# Minibinder interface review: Asp hemolysin-like protein

The target is an Asp hemolysin-like protein from Onygenales.

Target sequence: MGYGDWIDMHLTNTLDGSIVVQNAQLDSGKFYTNDDKDDEISAEQVDEIVVGEDGGSNDVFSCGREDTAVGTQGSFELYDETNYDKICTINWSCPYSGSNYLYASNTNTNYSVGIPSVSLSGPIGFVDISVGEAW

Starting binder: NNMTKQEFQDVIDQLIEELLEKGFDEYMNQLVEATNQHDAEGQLAAAREIAKDLPEEPIIARLAQEAIDYLEAQQ

Co-folded model of the target and the binder:
């Protein structure tokens, strides 16, 4: 239950400058760290995440609440640290019941954001989200 | 077609949000998959299915047609 509805958004940054996470929000579930669902962190702690330049990576983890019929749904924004341009909003839902989604919105056309295919059922699981310059 | 690339991205965003809000999950998932993959042919196919199958949804139909017009102009 709950903990079986999870997402690990592995952010990979190929830009020349860092990317920062801002405005992390949950509609349901919790954020966690260290790949440990018991190690809950706040949205304010998620907003401290930085993804280093030139192939750096970092993760945003979220899951449903332990022993509940509640999955995870939320969003966060990505910003280019060098100029504070918004790159996109990342949106997910890994519900207890129903279909998963993961997509970027408000995407700045100066950037390329890649999201692989995700499972529509079960956990979303590990997802490698890539950010780079637009072609 | 005079739509900019940024305006097109805004149309796709709005279309996804409308499909999600109204519960058209299969259409939303098809468009999201193509969009996530930077698959313009897939986006066009998804937008055409939306316009064909949901003509009675005026906002969705308009956004789908705007996306079709942009994508066809890129071919």

All structures and binding changes described here are computed predictions, not measurements.

## The binder's N-terminal region and helix 2

The first mutant is T4→N/N29→H. Binder T4, in the loop before helix 1, has no steady contact with the target, while N29 in helix 2 rests against target L120. This binder is predicted to bind more strongly than the starting design and becomes the running best. N4 stays clear of the target and H29 still meets L120. A flat ring may cover the leucine better than an amide does, though neither substitution is tested alone.

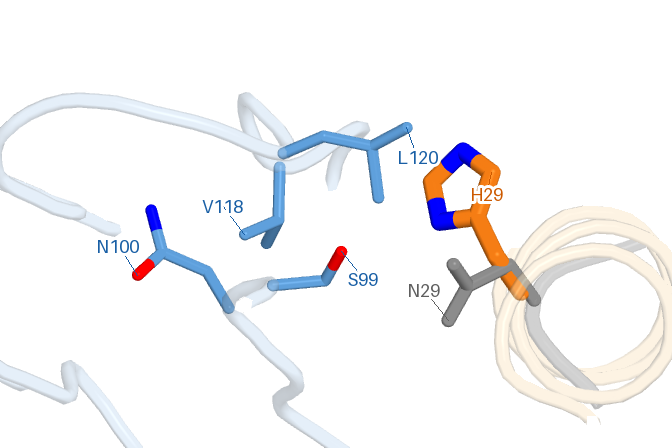
N29→H near target S99, N100, V118 and L120, with the old side chain gray, the new one orange and target residues blue. Each close-up shows one of several predicted models, with close polar atoms joined by dashes; the text follows the consensus of the predictions, so the two can differ.

K5→A/Q6→E/D13→R alters helix 1. K5 and Q6 lie against target T109, Q6 hydrogen-bonds to the backbone of T107 and T109, and D13 touches S105 and bonds to the N106 backbone. The predicted effect is a large impairment. The model cannot place this binder reliably, so no new contacts can be read. Shortening one side chain, charging another and reversing the charge of a third may disrupt the hold on this polar stretch.

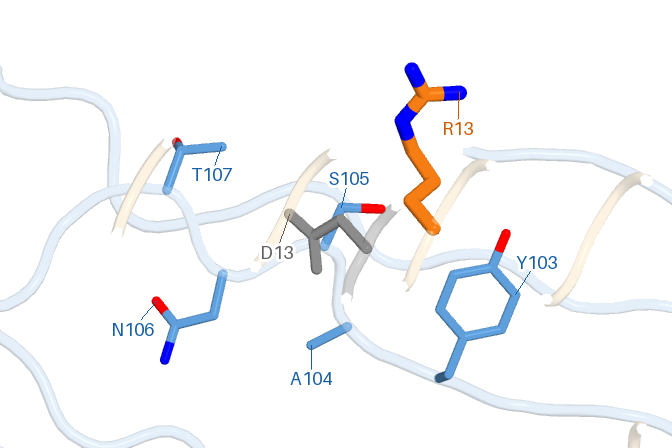
D13→R beside target Y103, A104, S105, N106 and T107.

Q6→E/N36→W replaces the same glutamine along with N36 of helix 2, which bonds to the target's L102 backbone and touches I115. The binder is modelled as much looser than the running best, again without a dependable bound structure. Tryptophan may be too large for a site where a small amide reaches the backbone. Q6→E is common to this mutant and the previous one, however, and could account for both results.

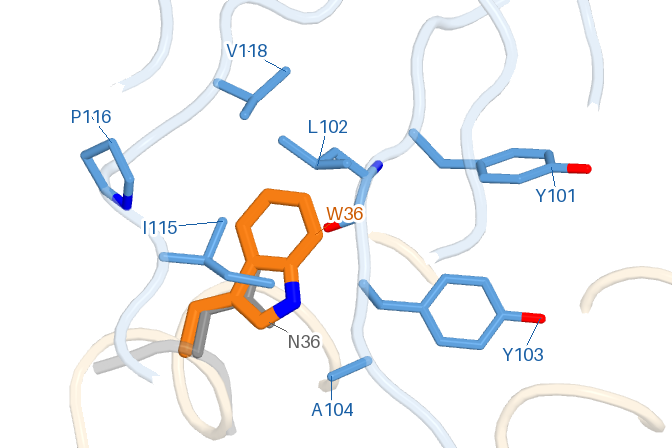
N36→W overlaid on the earlier design's pose, near target L102, Y103, I115 and P116.

## Around the target's Y101, Y103 and S117

In I16→M/H29→Q, the original residues are I16 of helix 1, against target Y103, and H29, against L120. Predicted binding is greatly diminished. Both replacements keep those partners and Q6 gains a hydrogen bond to T109, but binder M28 loses Y101. Flexible side chains may define the fit less well than a branched one and a ring, although the contacts explain little of so large a drop.

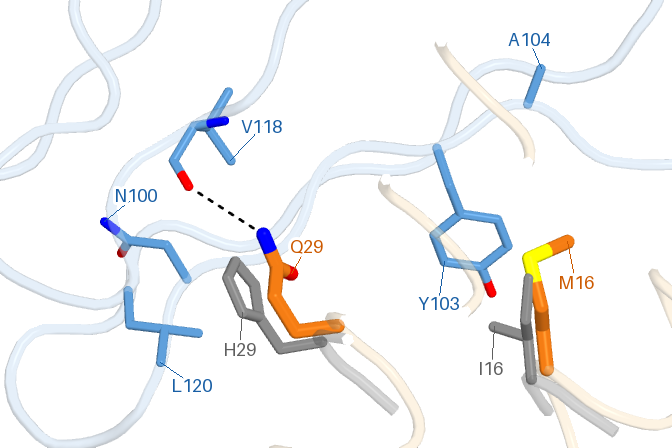
H29→Q and I16→M with target N100, Y103, A104, V118 and L120.

M28→Q/E33→F changes helix 2, where M28 covers target Y101 and Y103, and E33 touches S117 and hydrogen-bonds to it and to the V118 backbone. Compared with the running best, it is predicted to reduce affinity sharply. Q28 only grazes N100 and Y101, and F33 touches S117 without bonding. New contacts from binder L20 to Y103 and D25 to S99 do not make up the difference. The chemistry seems mismatched at both sites, with an amide facing aromatic rings and a nonpolar ring facing a hydroxyl.

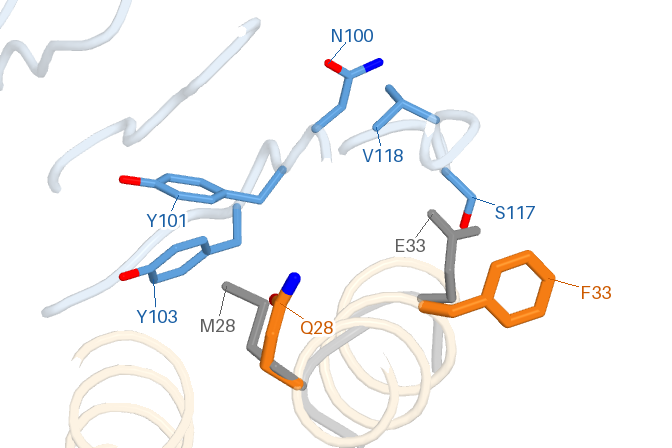
E33→F and M28→Q with target N100, Y101, Y103, S117 and V118.

E33→M/N36→L replaces the residues that bond to target S117, V118 and L102. With it, the binder is expected to bind far less avidly. No trustworthy complex emerges. Neither new side chain can reproduce the original hydrogen bonds, which suggests that nonpolar contact is a poor replacement for at least one of these residues.

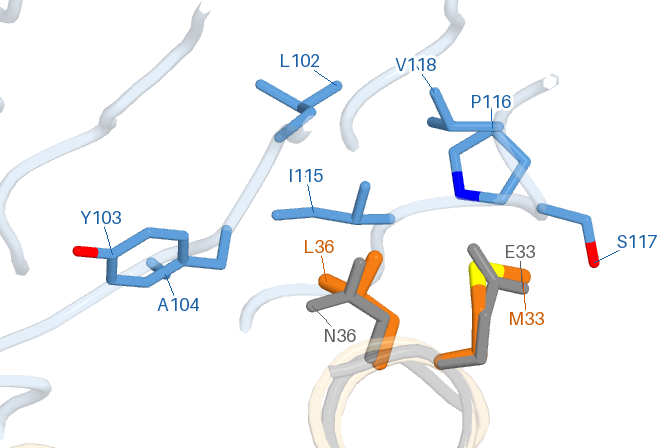
N36→L and E33→M overlaid on the earlier design's pose, near target L102, Y103, I115, S117 and V118.

## The ends of helix 2 and the following loop

Next comes D25→S/Q37→K. D25 only brushes target S99, and Q37 makes light contact with I115, P116 and S117. This binder is expected to bind about as strongly as the running best, which stays in place. S25 has no lasting contact and K37 hydrogen-bonds to S117, while binder Q6 and E17 gain bonds to T109 and Y103. Such exposed bonds may add little because water competes for the same groups.

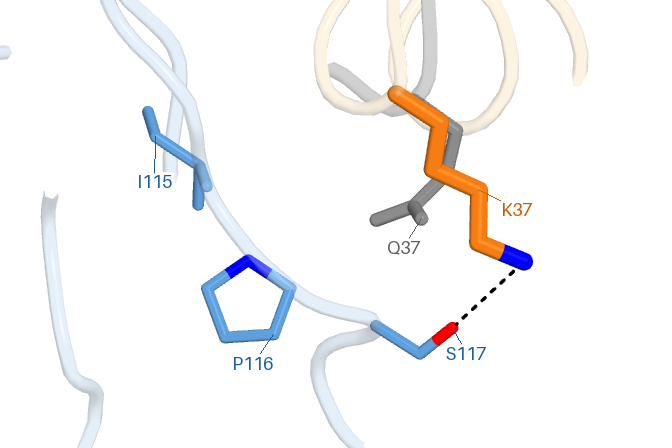
Q37→K beside target I115, P116 and S117.

H38→N/E49→R pairs a loop residue that bonds to the target's V113 backbone with a helix 3 residue that makes no steady contact. It is a predicted improvement, and both substitutions are carried forward. N38 only skims S112, V113 and G114 in this model, R49 remains off the interface, and Q6 loses its bond to the T107 backbone. The contacts do not explain the gain.

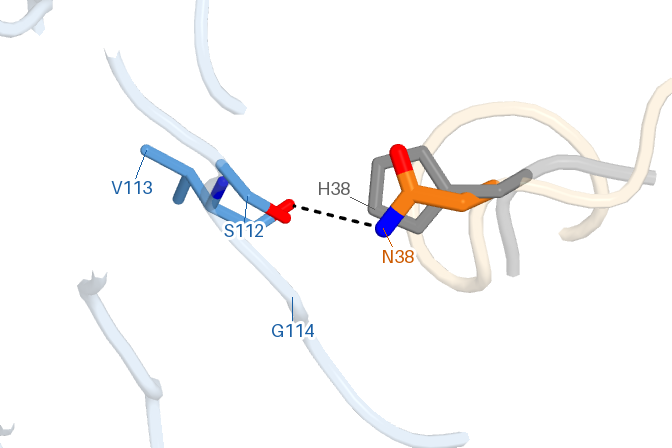
H38→N beside target S112, V113 and G114.

## Helix 1 and the helix 2 residues beside it

K5→Y/I16→D replaces the residues lying against target T109 and Y103. The binder is predicted to be much looser than the running best. Y5 keeps T109, but D16 hardly reaches Y103, even as binder M28 picks up that ring and D25 meets S99. A plausible cause is the aspartate, which gives up nonpolar contact and puts a charge where it may be poorly solvated.

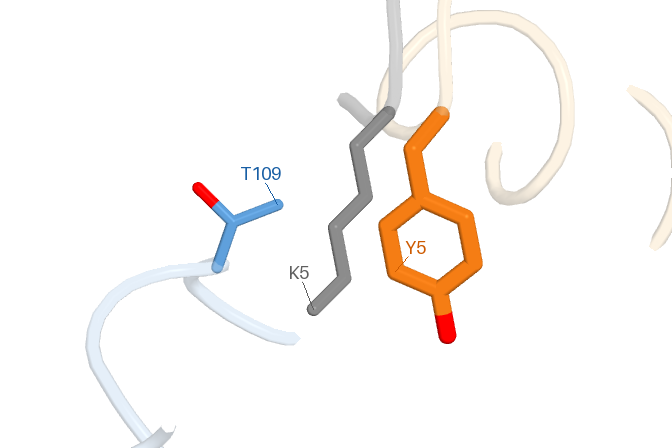
K5→Y beside target T109.

In Q9→L/M28→F/E33→D, the starting contacts are a bond from Q9 to the target's T107 backbone, M28 against Y101, and a bond from E33 to S117. Predicted binding is enhanced, and this mutant becomes the running best. L9 rests against T107, F28 spans Y101 and Y103, and D33 keeps the S117 bond with a shorter side chain. Binder N36 also gains contact with Y103. Fuller coverage of the tyrosines is a reasonable explanation, but the credit cannot be divided among the substitutions.

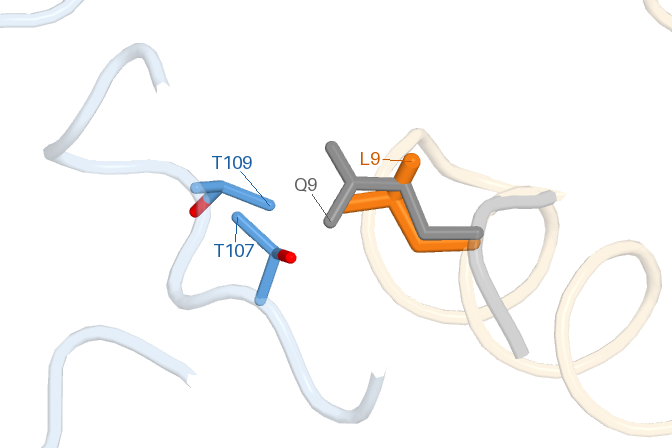
Q9→L beside target T107 and T109.

I16→V/N38→L trims the residue against target Y103 and replaces N38, which bonds to the V113 backbone in the current model. Compared with the running best, it is predicted to preserve affinity, and it is not adopted. V16 still meets Y103, while L38 only grazes S112, V113 and G114. Valine retains the branched, nonpolar character of isoleucine, and the bond from position 38 appears dispensable.

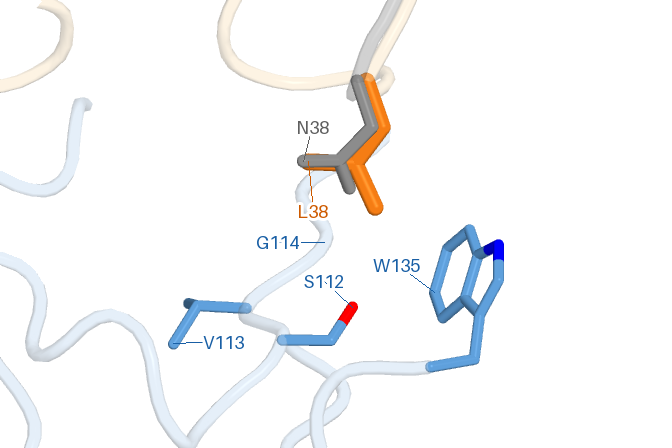
N38→L near target S112, V113, G114 and W135.

## The target's S117 loop

D25→S/D33→K/E56→G changes D33, the partner of target S117, and two residues without steady target contacts. With it, the binder is predicted to bind less avidly. K33 loses the hydrogen bond and N36 loses Y103, while S25 and G56 remain off the target. Since D25→S appeared earlier in a neutral mutant, the charge reversal at 33 is the likelier cause, though glycine could also loosen the binder's loop at 56.

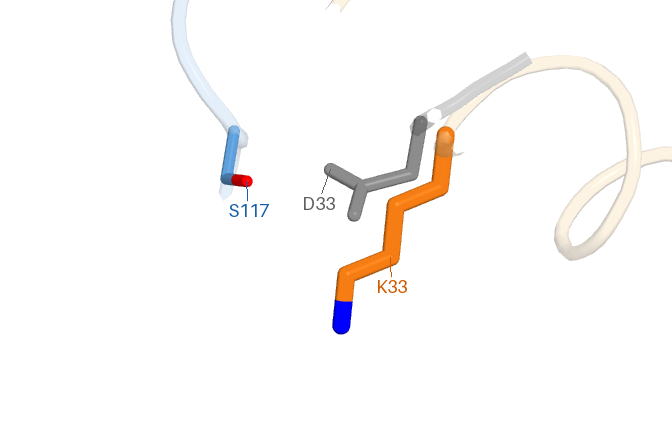
D33→K beside target S117.

L20→S/D33→E shrinks the helix 1 residue against target Y101 and restores the original glutamate opposite S117. This binder is predicted to bind more weakly than the running best. E33 bonds to S117 and lies against it, but S20 no longer reaches the target. Binder N36 and N38 lose their bonds to the I115 and V113 backbone, while Q6 regains its bond to T107. Uncovering Y101 probably accounts for the predicted loss, although the longer acid may also shift helix 2.

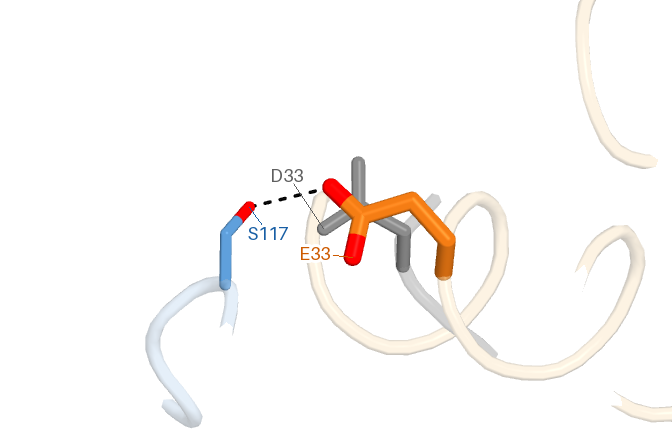
D33→E beside target S117.

## The target's strand from Y101 to S105

I16→E/F28→W replaces I16, against target Y103, and F28, against both tyrosines. The computed effect is a large impairment, and the model finds no reliable binding arrangement. As with aspartate, an acid at 16 may be unwelcome beside the ring. Tryptophan could crowd position 28, but this mutant cannot separate the two effects.

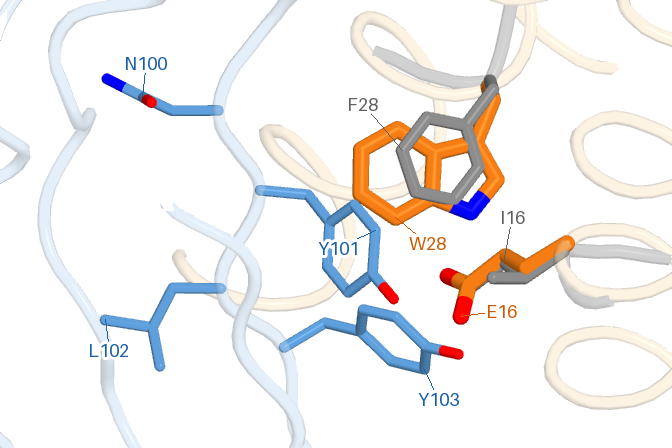
F28→W and I16→E overlaid on the earlier design's pose, with target N100, Y101, L102 and Y103.

K5→R/L20→Y enlarges the residues touching target T109 and Y101. The binder is expected to be on par with the running best, which is retained. Each replacement keeps its partner. Arginine resembles lysine in reach and charge, and tyrosine can offer Y101 a nonpolar face much as leucine does.

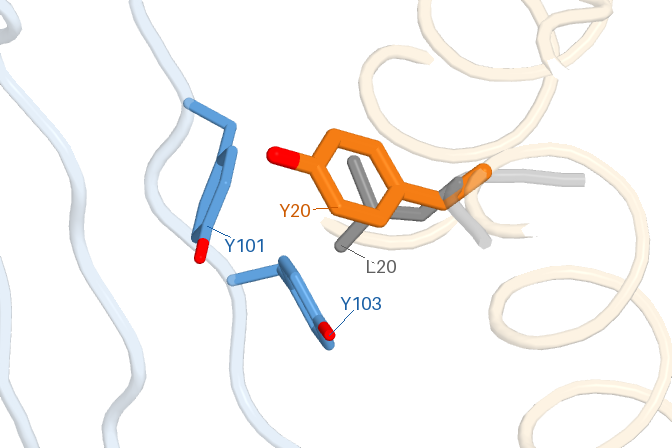
L20→Y beside target Y101 and Y103.

In D13→L/F28→L, the original D13 touches target S105 and bonds to the N106 backbone, while F28 covers the tyrosines. Predicted binding is greatly diminished. L13 only brushes Y103 and S105, and L28 has no steady target contact. Binder Q6, L9 and H29 lose T109, T107 and S99 respectively, although D25 and D33 settle against S99 and S117. Leucine cannot supply the hydrogen bond at 13 and may lack the reach of methionine or phenylalanine at 28.

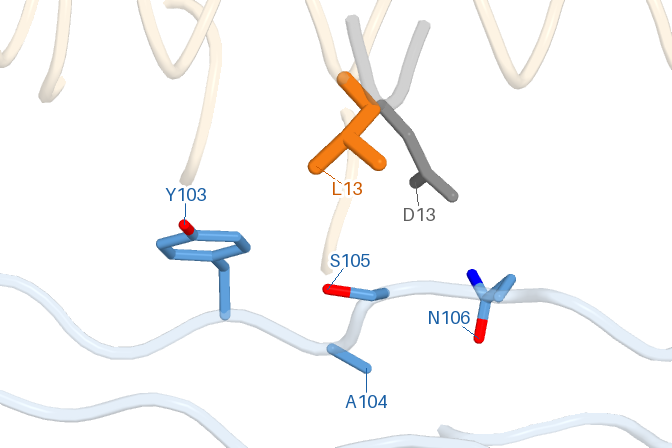
D13→L beside target Y103, A104, S105 and N106.

I16→W/E17→I/N36→H surrounds target Y103. I16 rests on the ring, E17 grazes it, and N36 touches Y103 and I115 while bonding to the L102 and I115 backbone. Compared with the running best, it is predicted to reduce affinity sharply. W16 keeps Y103, I17 makes no steady contact, and H36 touches Y103, A104 and I115 but bonds to the A104 backbone instead. Binder H29 moves from S99 toward N100 and Y101, L20 gains Y103, and N38 loses its V113 bond. The bulkier rings may force the helices into a less favorable fit despite the new contacts.

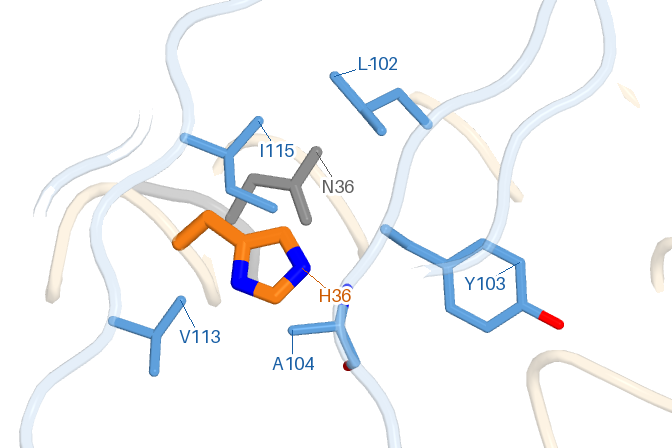
N36→H among target L102, Y103, A104, V113 and I115.

## The complex as a whole

The overall best carries T4→N/Q9→L/M28→F/N29→H/E33→D/H38→N/E49→R. It is predicted to bind far better than the starting design, with a confidently modelled interface.

Final binder: NNMNKQEFLDVIDQLIEELLEKGFDEYFHQLVDATNQNDAEGQLAAARRIAKDLPEEPIIARLAQEAIDYLEAQQ

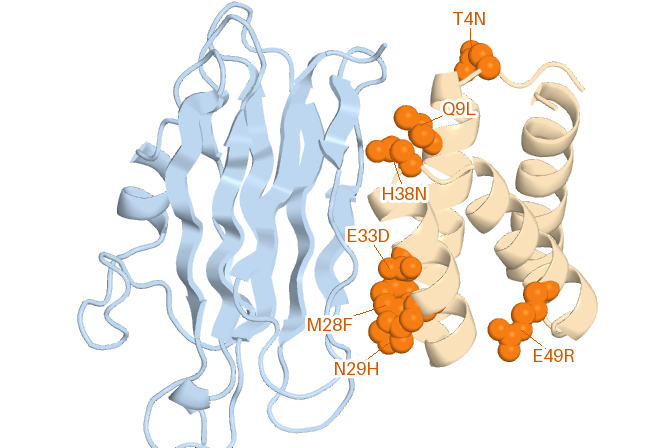
The final complex, with the target pale blue, the binder pale orange and side chains that differ from the start shown as orange spheres.

The predictions favor nonpolar cover for target Y101 and Y103, supplied by binder positions 16, 20, 28 and 32. Isoleucine or valine suits 16, leucine or tyrosine suits 20, and phenylalanine appears best at 28. V32 touches Y103 but is never varied. At the margins, the favored design sets H29 against target S99 and L120, L9 against T107, and Q6 and K5 against T109, with arginine also accepted at 5.

Around that patch, the predictions favor compact polar side chains: D13 for the target's N106 backbone, D33 for S117, and N36 for the L102 backbone and contact with Y103 and I115. Binder positions 25, 37 and 38 look more tolerant.

Because substitutions always come in groups, the cautions are inferences. The predictions argue against acids or longer side chains at 16, serine at 20, and glutamine, leucine or tryptophan at 28. They also disfavor glutamate at 6, nonpolar or basic residues at 13 and 33, and replacing the asparagine at 36.